The starting design was a 66-residue minibinder that laid its first and third helices against a mostly helical patch of a nucleotidyltransferase from the Patescibacteria group. All structures and binding effects here are computational predictions, with no experimental measurements behind them.

Target sequence: MLTDGQTNTIHTYASQKPISLVYLFGSQATGDVGPSSDYDFAVLFDRLLSSGERFDLKLDFVNFLSGIVKTDKIDVVDLNVAPVSFAFETTTKGVCLFGNRQVQDDFEFLTFQRFQDQRFYLKRYASEIVARIAATGFD

Starting binder: SAEEHYEVMLSIARIAARRLREGASDADIAEEGFAIYRNSGVMPDDEAEGIDYWNQFFEHLMEELN

This is the structural model for those sequences.
């Protein structure tokens, strides 16, 4: 769990960078913490940043966070390229620490749509494979 | 290619169906199927993406087979 002071410091840092959203997820967001629990953050960067710029900013953010949470057990995930199931879990089980409310709402809605589209596609794909097995023999 | 990916997943599904008839656990079937997928050459180079795709496919596959 983050203190109010830590959350405010993160908010101030993110407000000065080309960062659109910051989430805390995993054990620190749910409260299922132990002595060696990681701090898991997910960041949606400004859409105009290149992959190289996002990588550099991600490293800068990790370094900044290590000074705040006093541990090197920190993971920062780039939401711009994260798998859809990961993004969906982050937005549904995580806590948004920074971002414009409309940007957050739009991102979470889009993430839900992408997640549902992928589930429908894979359900159909699996169904077609099983139908093929039924038509050609299980053995 | 998409065709190669399909043939790999079809092969895995046939094995899963047989293992299910033999009474293997879902966990054992998942482990066996993922090993084939990972070593097949058709899994995405990004391992996290490949694992995410596998977990979702396997969920739906077992739902269809039961």
């Amino acid at each position: 769990m983050l203190t109010d002071g830590q959350t405010n410091t993160i908010h101030t840092y993110a407000s000065q960078k080309p960062i659109s959203l910051v989430y805390l997820f995993g054990s620190q967001a749910t409260g299922d913490v132990g002595p060696s629990s990681d701090y898991d953050f997910a960041v949606l960067f400004d859409r105009l940043l290149s992959s190289g710029e996002r990588f550099d900013l991600k490293l800068d953010f990790v370094n900044f966070l290590s000074g705040i949470v006093k541990t090197d057990k920190i993971d920062v995930v780039d939401l711009n390229v994260a798998p859809v199931s990961f993004a969906f879990e982050t937005t549904t089980k995580g806590v948004c620490l920074f971002g414009n409310r409309q940007v957050q709402d739009d991102f979470e809605f889009l993430t839900f749509q992408r997640f549902q589209d992928q589930r429908f596609y894979l359900k159909r794909y699996a169904s077609e494979i099983v139908a093929r097995i039924a038509a050609t023999g299980f053995d | 290619s998409a065709e190669e990916h399909y043939e790999v997943m079809l092969s895995i599904a046939r094995i899963a169906a047989r293992r299910l008839r033999e009474g293997a656990s879902d966990a054992d079937i998942a482990e066996e199927g993922f090993a084939i997928y990972r070593n097949s050459g058709v899994m995405p180079d990004d391992e996290a993406e490949g694992i995410d795709y596998w977990n979702q496919f396997f969920e739906h596959l077992m739902e269809e087979l039961n």

The binder's first helix ran along the target from Y125 to F138. Its third helix reached from the target's P83 and S85, across L122, to V130. Each substitution below was made in the binder and compared with the reference, the best design up to that point.

The first variant was L10->D/L61->W. L10 had rested against target R132 and I133, while L61 only grazed A126 and V130. Predicted recognition of the target was far poorer, and no reliable binding pose emerged. A charge beside nonpolar surface or an oversized ring could have been responsible, but the two were not separated.

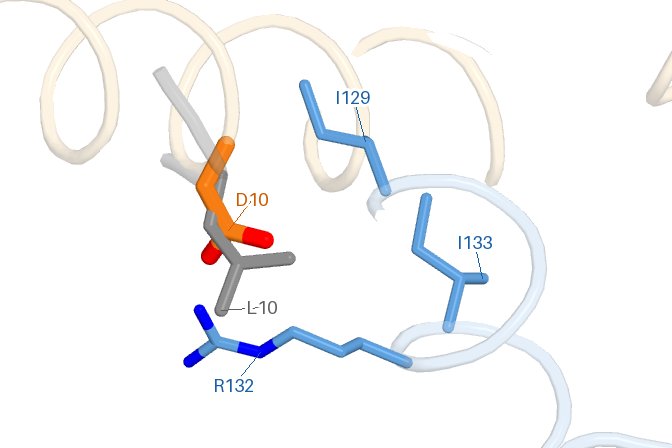
L10->D near target I129, R132 and I133, with the old side chain gray, the new one orange and target residues blue. Here and below, any dashes link polar atoms that lie close in one sampled model; some don't hold up in repeat predictions, and the text doesn't count them.

R21->D reversed a charge in the first helix that had only brushed target F138 and D139. As a result, computed affinity held. The aspartate made no lasting contact, although binder R14 now leaned on both residues, suggesting that R21 was dispensable.

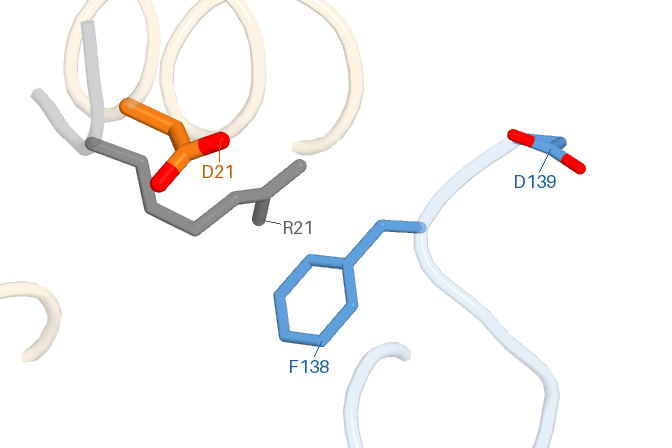
R21->D beside target F138 and D139.

A48->D changed a third-helix residue at the fringe of target P83. With it in place, the binder was predicted to bind about as well. The aspartate stayed equally peripheral, probably leaving its charge in water.

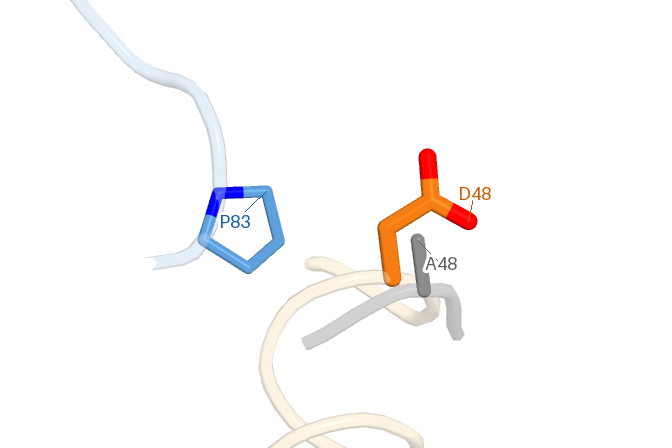
A48->D beside target P83.

L10->N/E64->Q altered the leucine against target R132 and I133 and a glutamate lying on A126, S127 and V130. Modelled affinity afterwards was reduced. Q64 hydrogen-bonded to S127 and kept V130 but left A126, while N10 made only glancing contacts. A polar amide may fit poorly near the target's isoleucines, though either substitution could have contributed.

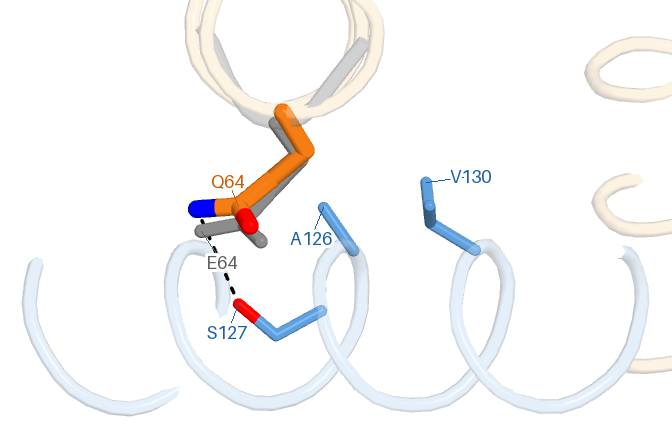
E64->Q with target A126, S127 and V130.

R14->L replaced a first-helix arginine that lay on target I133 and hydrogen-bonded to T136 and the backbone of G137. In this variant, predicted recognition was poorer. Leucine kept I133 but could form neither bond, and binder A17 lost touch with target F138. Arginine's long stem and polar tip apparently both served this end of the site.

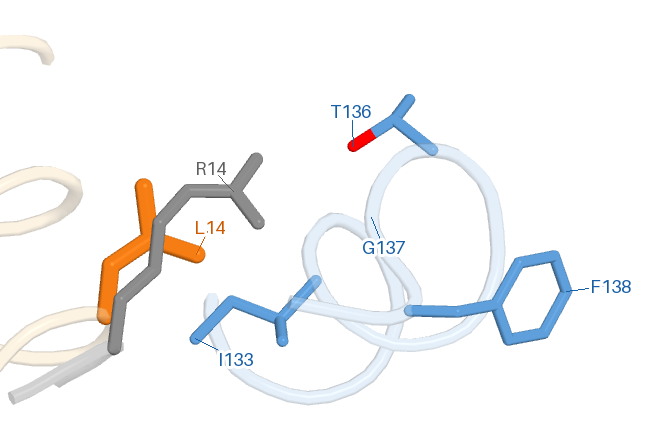
R14->L with target I133, T136, G137 and F138.

E59->D shortened a third-helix side chain that just reached target R119. Expected affinity stayed about level. The aspartate had no consistent target contact, but there had been little to lose.

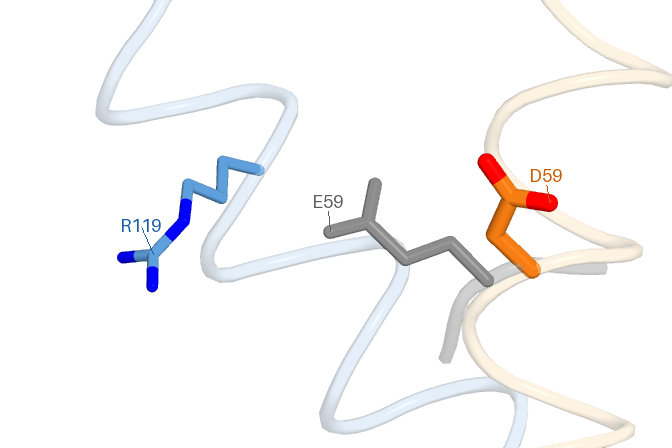
E59->D near target R119.

E59->F put an aromatic ring in place of the same loose contact with target R119. The binder was again expected to bind much as before. The ring found no stable partner, so this position seemed to contribute little at that stage.

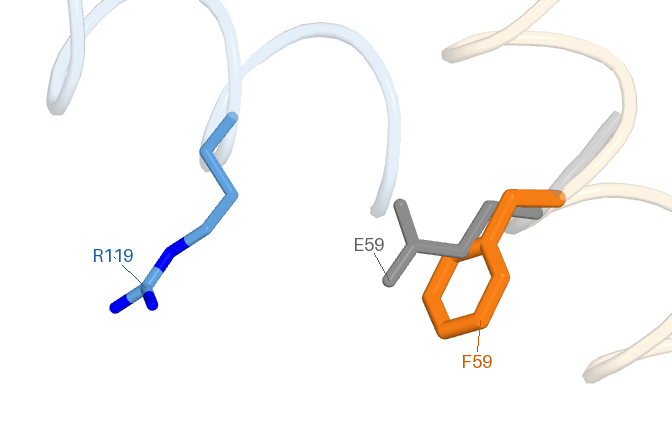
E59->F near target R119.

H60->F changed the third-helix histidine resting on target L122 and K123. Predicted affinity improved, and this variant became the reference. Phenylalanine kept both contacts and added R119, although contacts with target Q118 and A126 slipped elsewhere. A nonpolar ring likely suited the leucine and the hydrocarbon stems of lysine and arginine better.

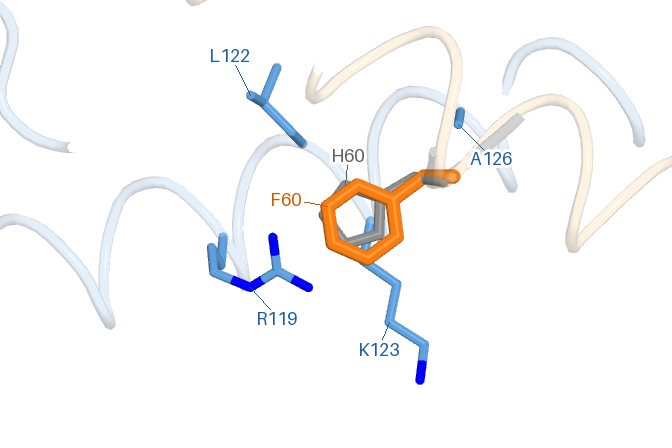
H60->F with target R119, L122, K123 and A126.

L10->G removed the side chain lying against target R132 and I133. Recognition was predicted to remain intact. Glycine scarcely met the target, but binder H5 and Y6 gained contacts with Y125, and Y6 with R132, perhaps compensating.

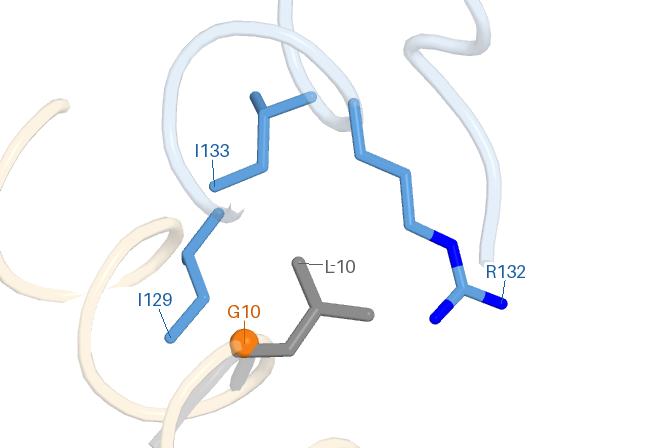
L10->G with target I129, R132 and I133.

Y6->I/G50->A replaced a first-helix tyrosine lying on target Y125 and I129, along with a third-helix glycine that had no regular target contact. Computed affinity increased, and both were carried forward. I6 touched only Y125, while binder M9 and L10 settled onto I129, with L10 leaving I133. A50 stayed out of the interface. The smaller residue at 6 may have let its neighbours fit better, or alanine may have steadied the helix; neither was tested alone.

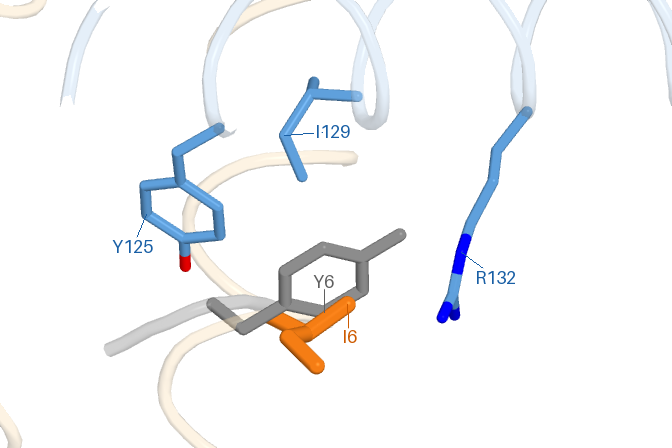
Y6->I with target Y125, I129 and R132.

Q56->M changed a third-helix glutamine that hydrogen-bonded to target S85 and lay against Q118 and L122. With methionine in place, the binder was predicted to bind better, making this the new reference. The hydrogen bond went, but M56 nestled among F115, Q118, R119 and L122. Wider nonpolar contact from a flexible chain probably outweighed the loss.

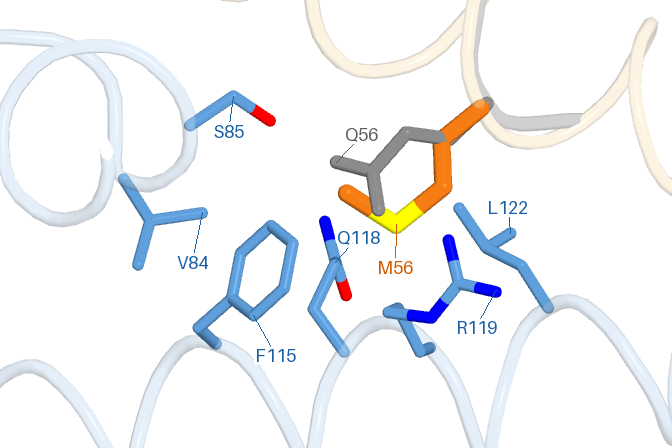
Q56->M with target V84, S85, F115, Q118, R119 and L122.

I6->F enlarged the residue resting on target Y125. Modelled affinity was essentially unchanged. F6 spread over Y125, E128, I129 and R132, and its backbone hydrogen-bonded to Y125. However, binder M9 and L10 lost I129 as L10 returned to I133, so the ring seemed to trade one set of contacts for another.

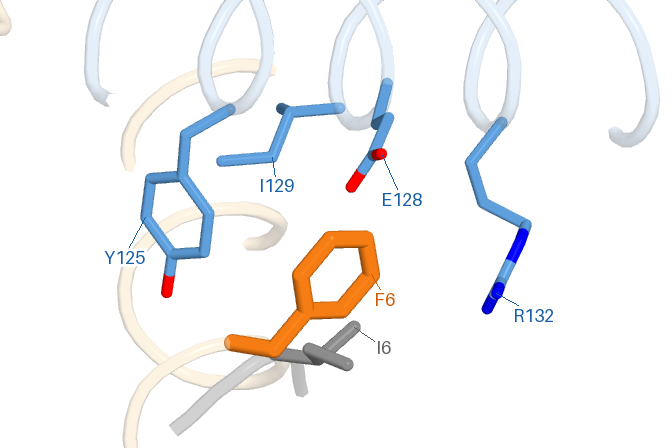
I6->F with target Y125, E128, I129 and R132.

I6->F/L10->A combined that ring, replacing the isoleucine on target Y125, with a trim of the leucine on I129 and R132. Predicted recognition was far poorer. The model could not place the binder with confidence, leaving no contacts to explain the drop.

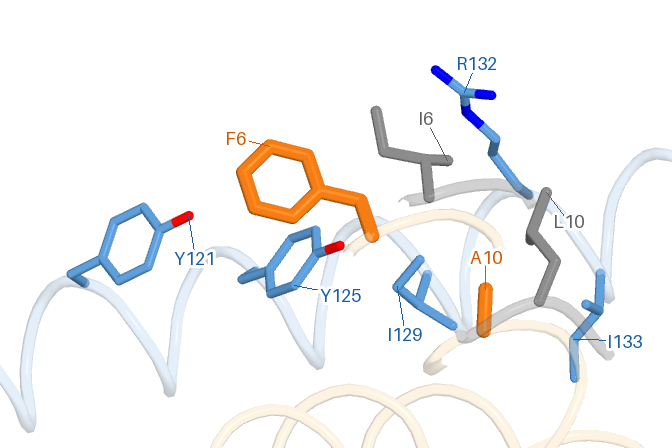
I6->F/L10->A laid onto the reference pose, with target Y121, Y125, I129, R132 and I133.

D45->P changed a binder loop residue that made no persistent target contact. Computed affinity held. Proline also stayed clear of the target, and the loop apparently accepted its rigidity.

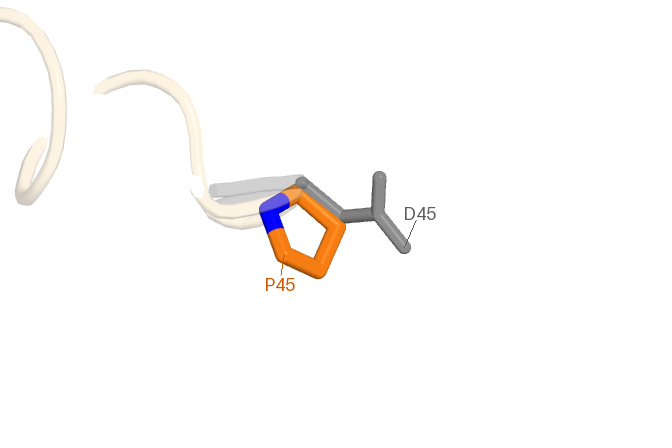
D45->P, with no target residue close enough to show.

I6->F/D52->Q replaced the isoleucine on target Y125 and a third-helix aspartate that sat against P83 and S85, hydrogen-bonding to the serine's side chain and backbone. The binder was expected to bind far worse. Its pose shifted, taking F6 over to target P83 and leaving Q52 just within reach of E89. Since I6->F alone had been tolerated, losing the short acidic anchor was the likely cause, although D52->Q was never tried separately.

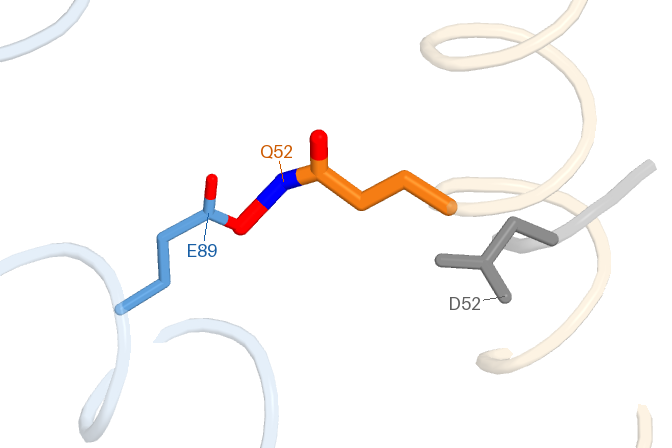
D52->Q near target E89, with the old binder laid onto the new pose.

M56->W put a double ring where methionine lay among target F115, Q118, R119 and L122. Predicted affinity was sharply reduced, and no dependable pose was found. Tryptophan was probably too broad and rigid for a space that had accepted slender glutamine and methionine.

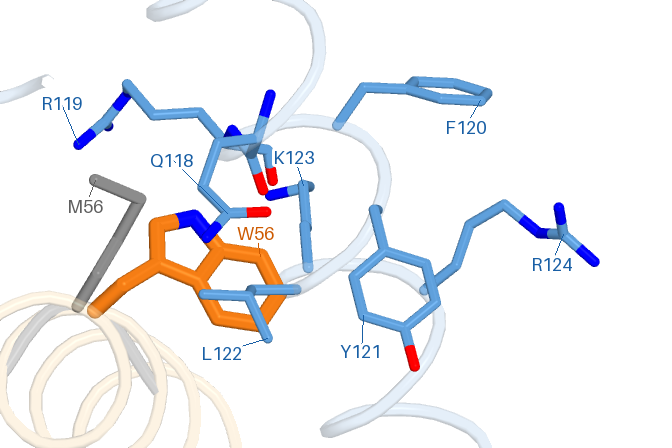
M56->W laid onto the reference pose, with target Q118, R119, F120, Y121, L122, K123 and R124.

L10->A on its own shortened the leucine against target I129 and R132. Modelled recognition was intact. Alanine made only faint contacts, while binder I6 reached R132. Thus I6->F and L10->A were each tolerated on the same reference but not together, suggesting that these neighbouring positions depended on each other.

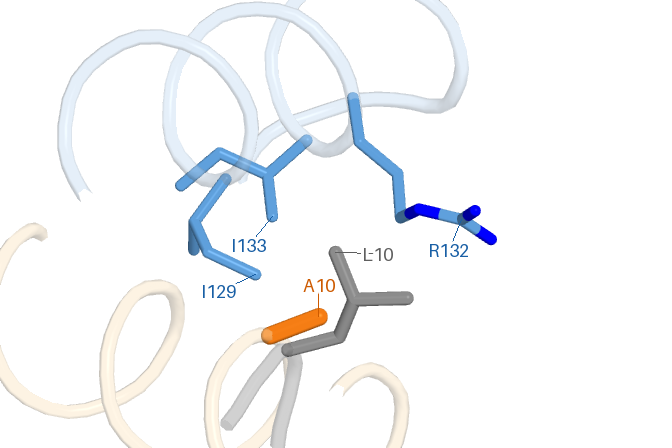
L10->A with target I129, R132 and I133.

N66->D added a charge to the binder's last residue, which had no sustained target contact. Expected affinity stayed about the same. The aspartate likewise remained off the interface, presumably in solvent.

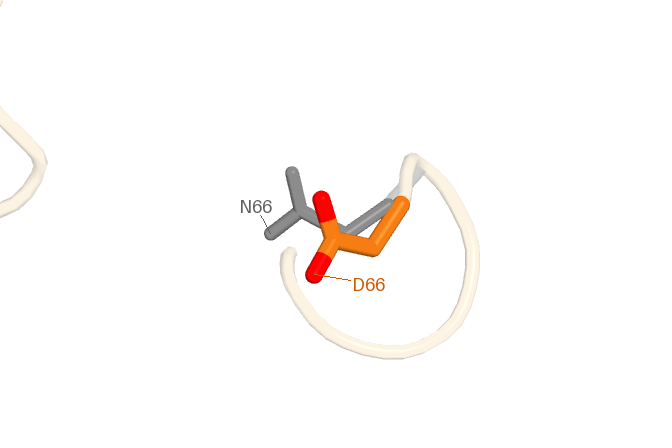
N66->D, with no target residue close enough to show.

A48->Y/E59->Y replaced the alanine skimming target P83 and a glutamate that, in this reference, formed a salt bridge with R119. With both in place, the binder was predicted to bind far worse and had no convincing pose. Phenylalanine had been tolerated at 59, hinting at crowding by Y48, but that was before the salt bridge formed, so the cause remained uncertain.

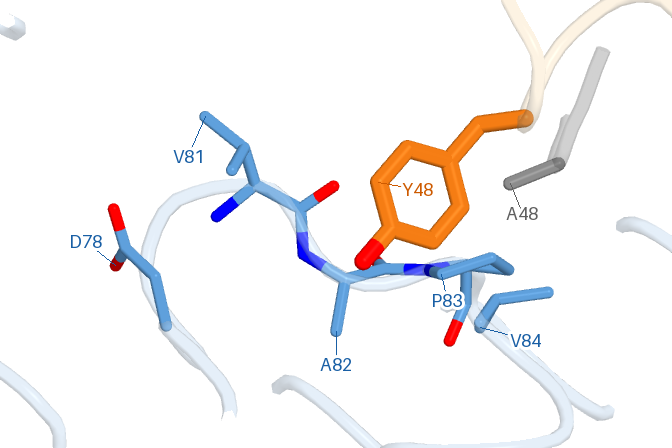
A48->Y laid onto the reference pose, with target D78, V81, A82, P83 and V84.

The best design overall carried Y6->I/G50->A/Q56->M/H60->F. It had a confidently modelled interface and was predicted to bind far better than the start.

Final binder: SAEEHIEVMLSIARIAARRLREGASDADIAEEGFAIYRNSGVMPDDEAEAIDYWNMFFEFLMEELN

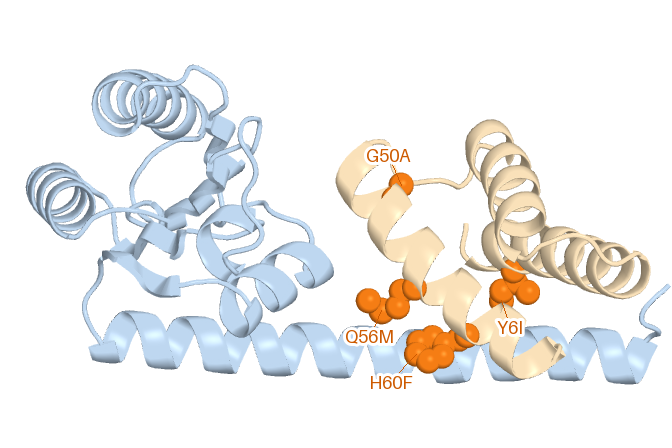
The final complex, with the target pale blue, the binder pale orange and side chains that differ from the start as orange spheres.

For this target, the predictions favored a nonpolar core held between polar anchors. Around target L122, they preferred a slender, flexible methionine at binder position 56 and a phenylalanine at 60. Binder Y53, F57 and L65 extended that surface toward target V130, though they were never varied. Against target Y125 and I129, the favored arrangement was binder I6, M9 and L10, with I6 adopted alongside A50. At the two ends, the predictions supported keeping binder R14 for its hydrogen bonds to target T136 and G137 and, less directly, binder D52 for its hold on target S85.

Binder positions 21, 45 and 66 accepted the changes tried, as did 48 and 59 singly, and position 10 could shrink on its own. The predictions argued against tryptophan at 56, leucine at 14, and phenylalanine at 6 paired with alanine at 10 or glutamine at 52. They also cast doubt on polar residues at 10 and bulky rings at 48 or 61, although those were only seen alongside other substitutions.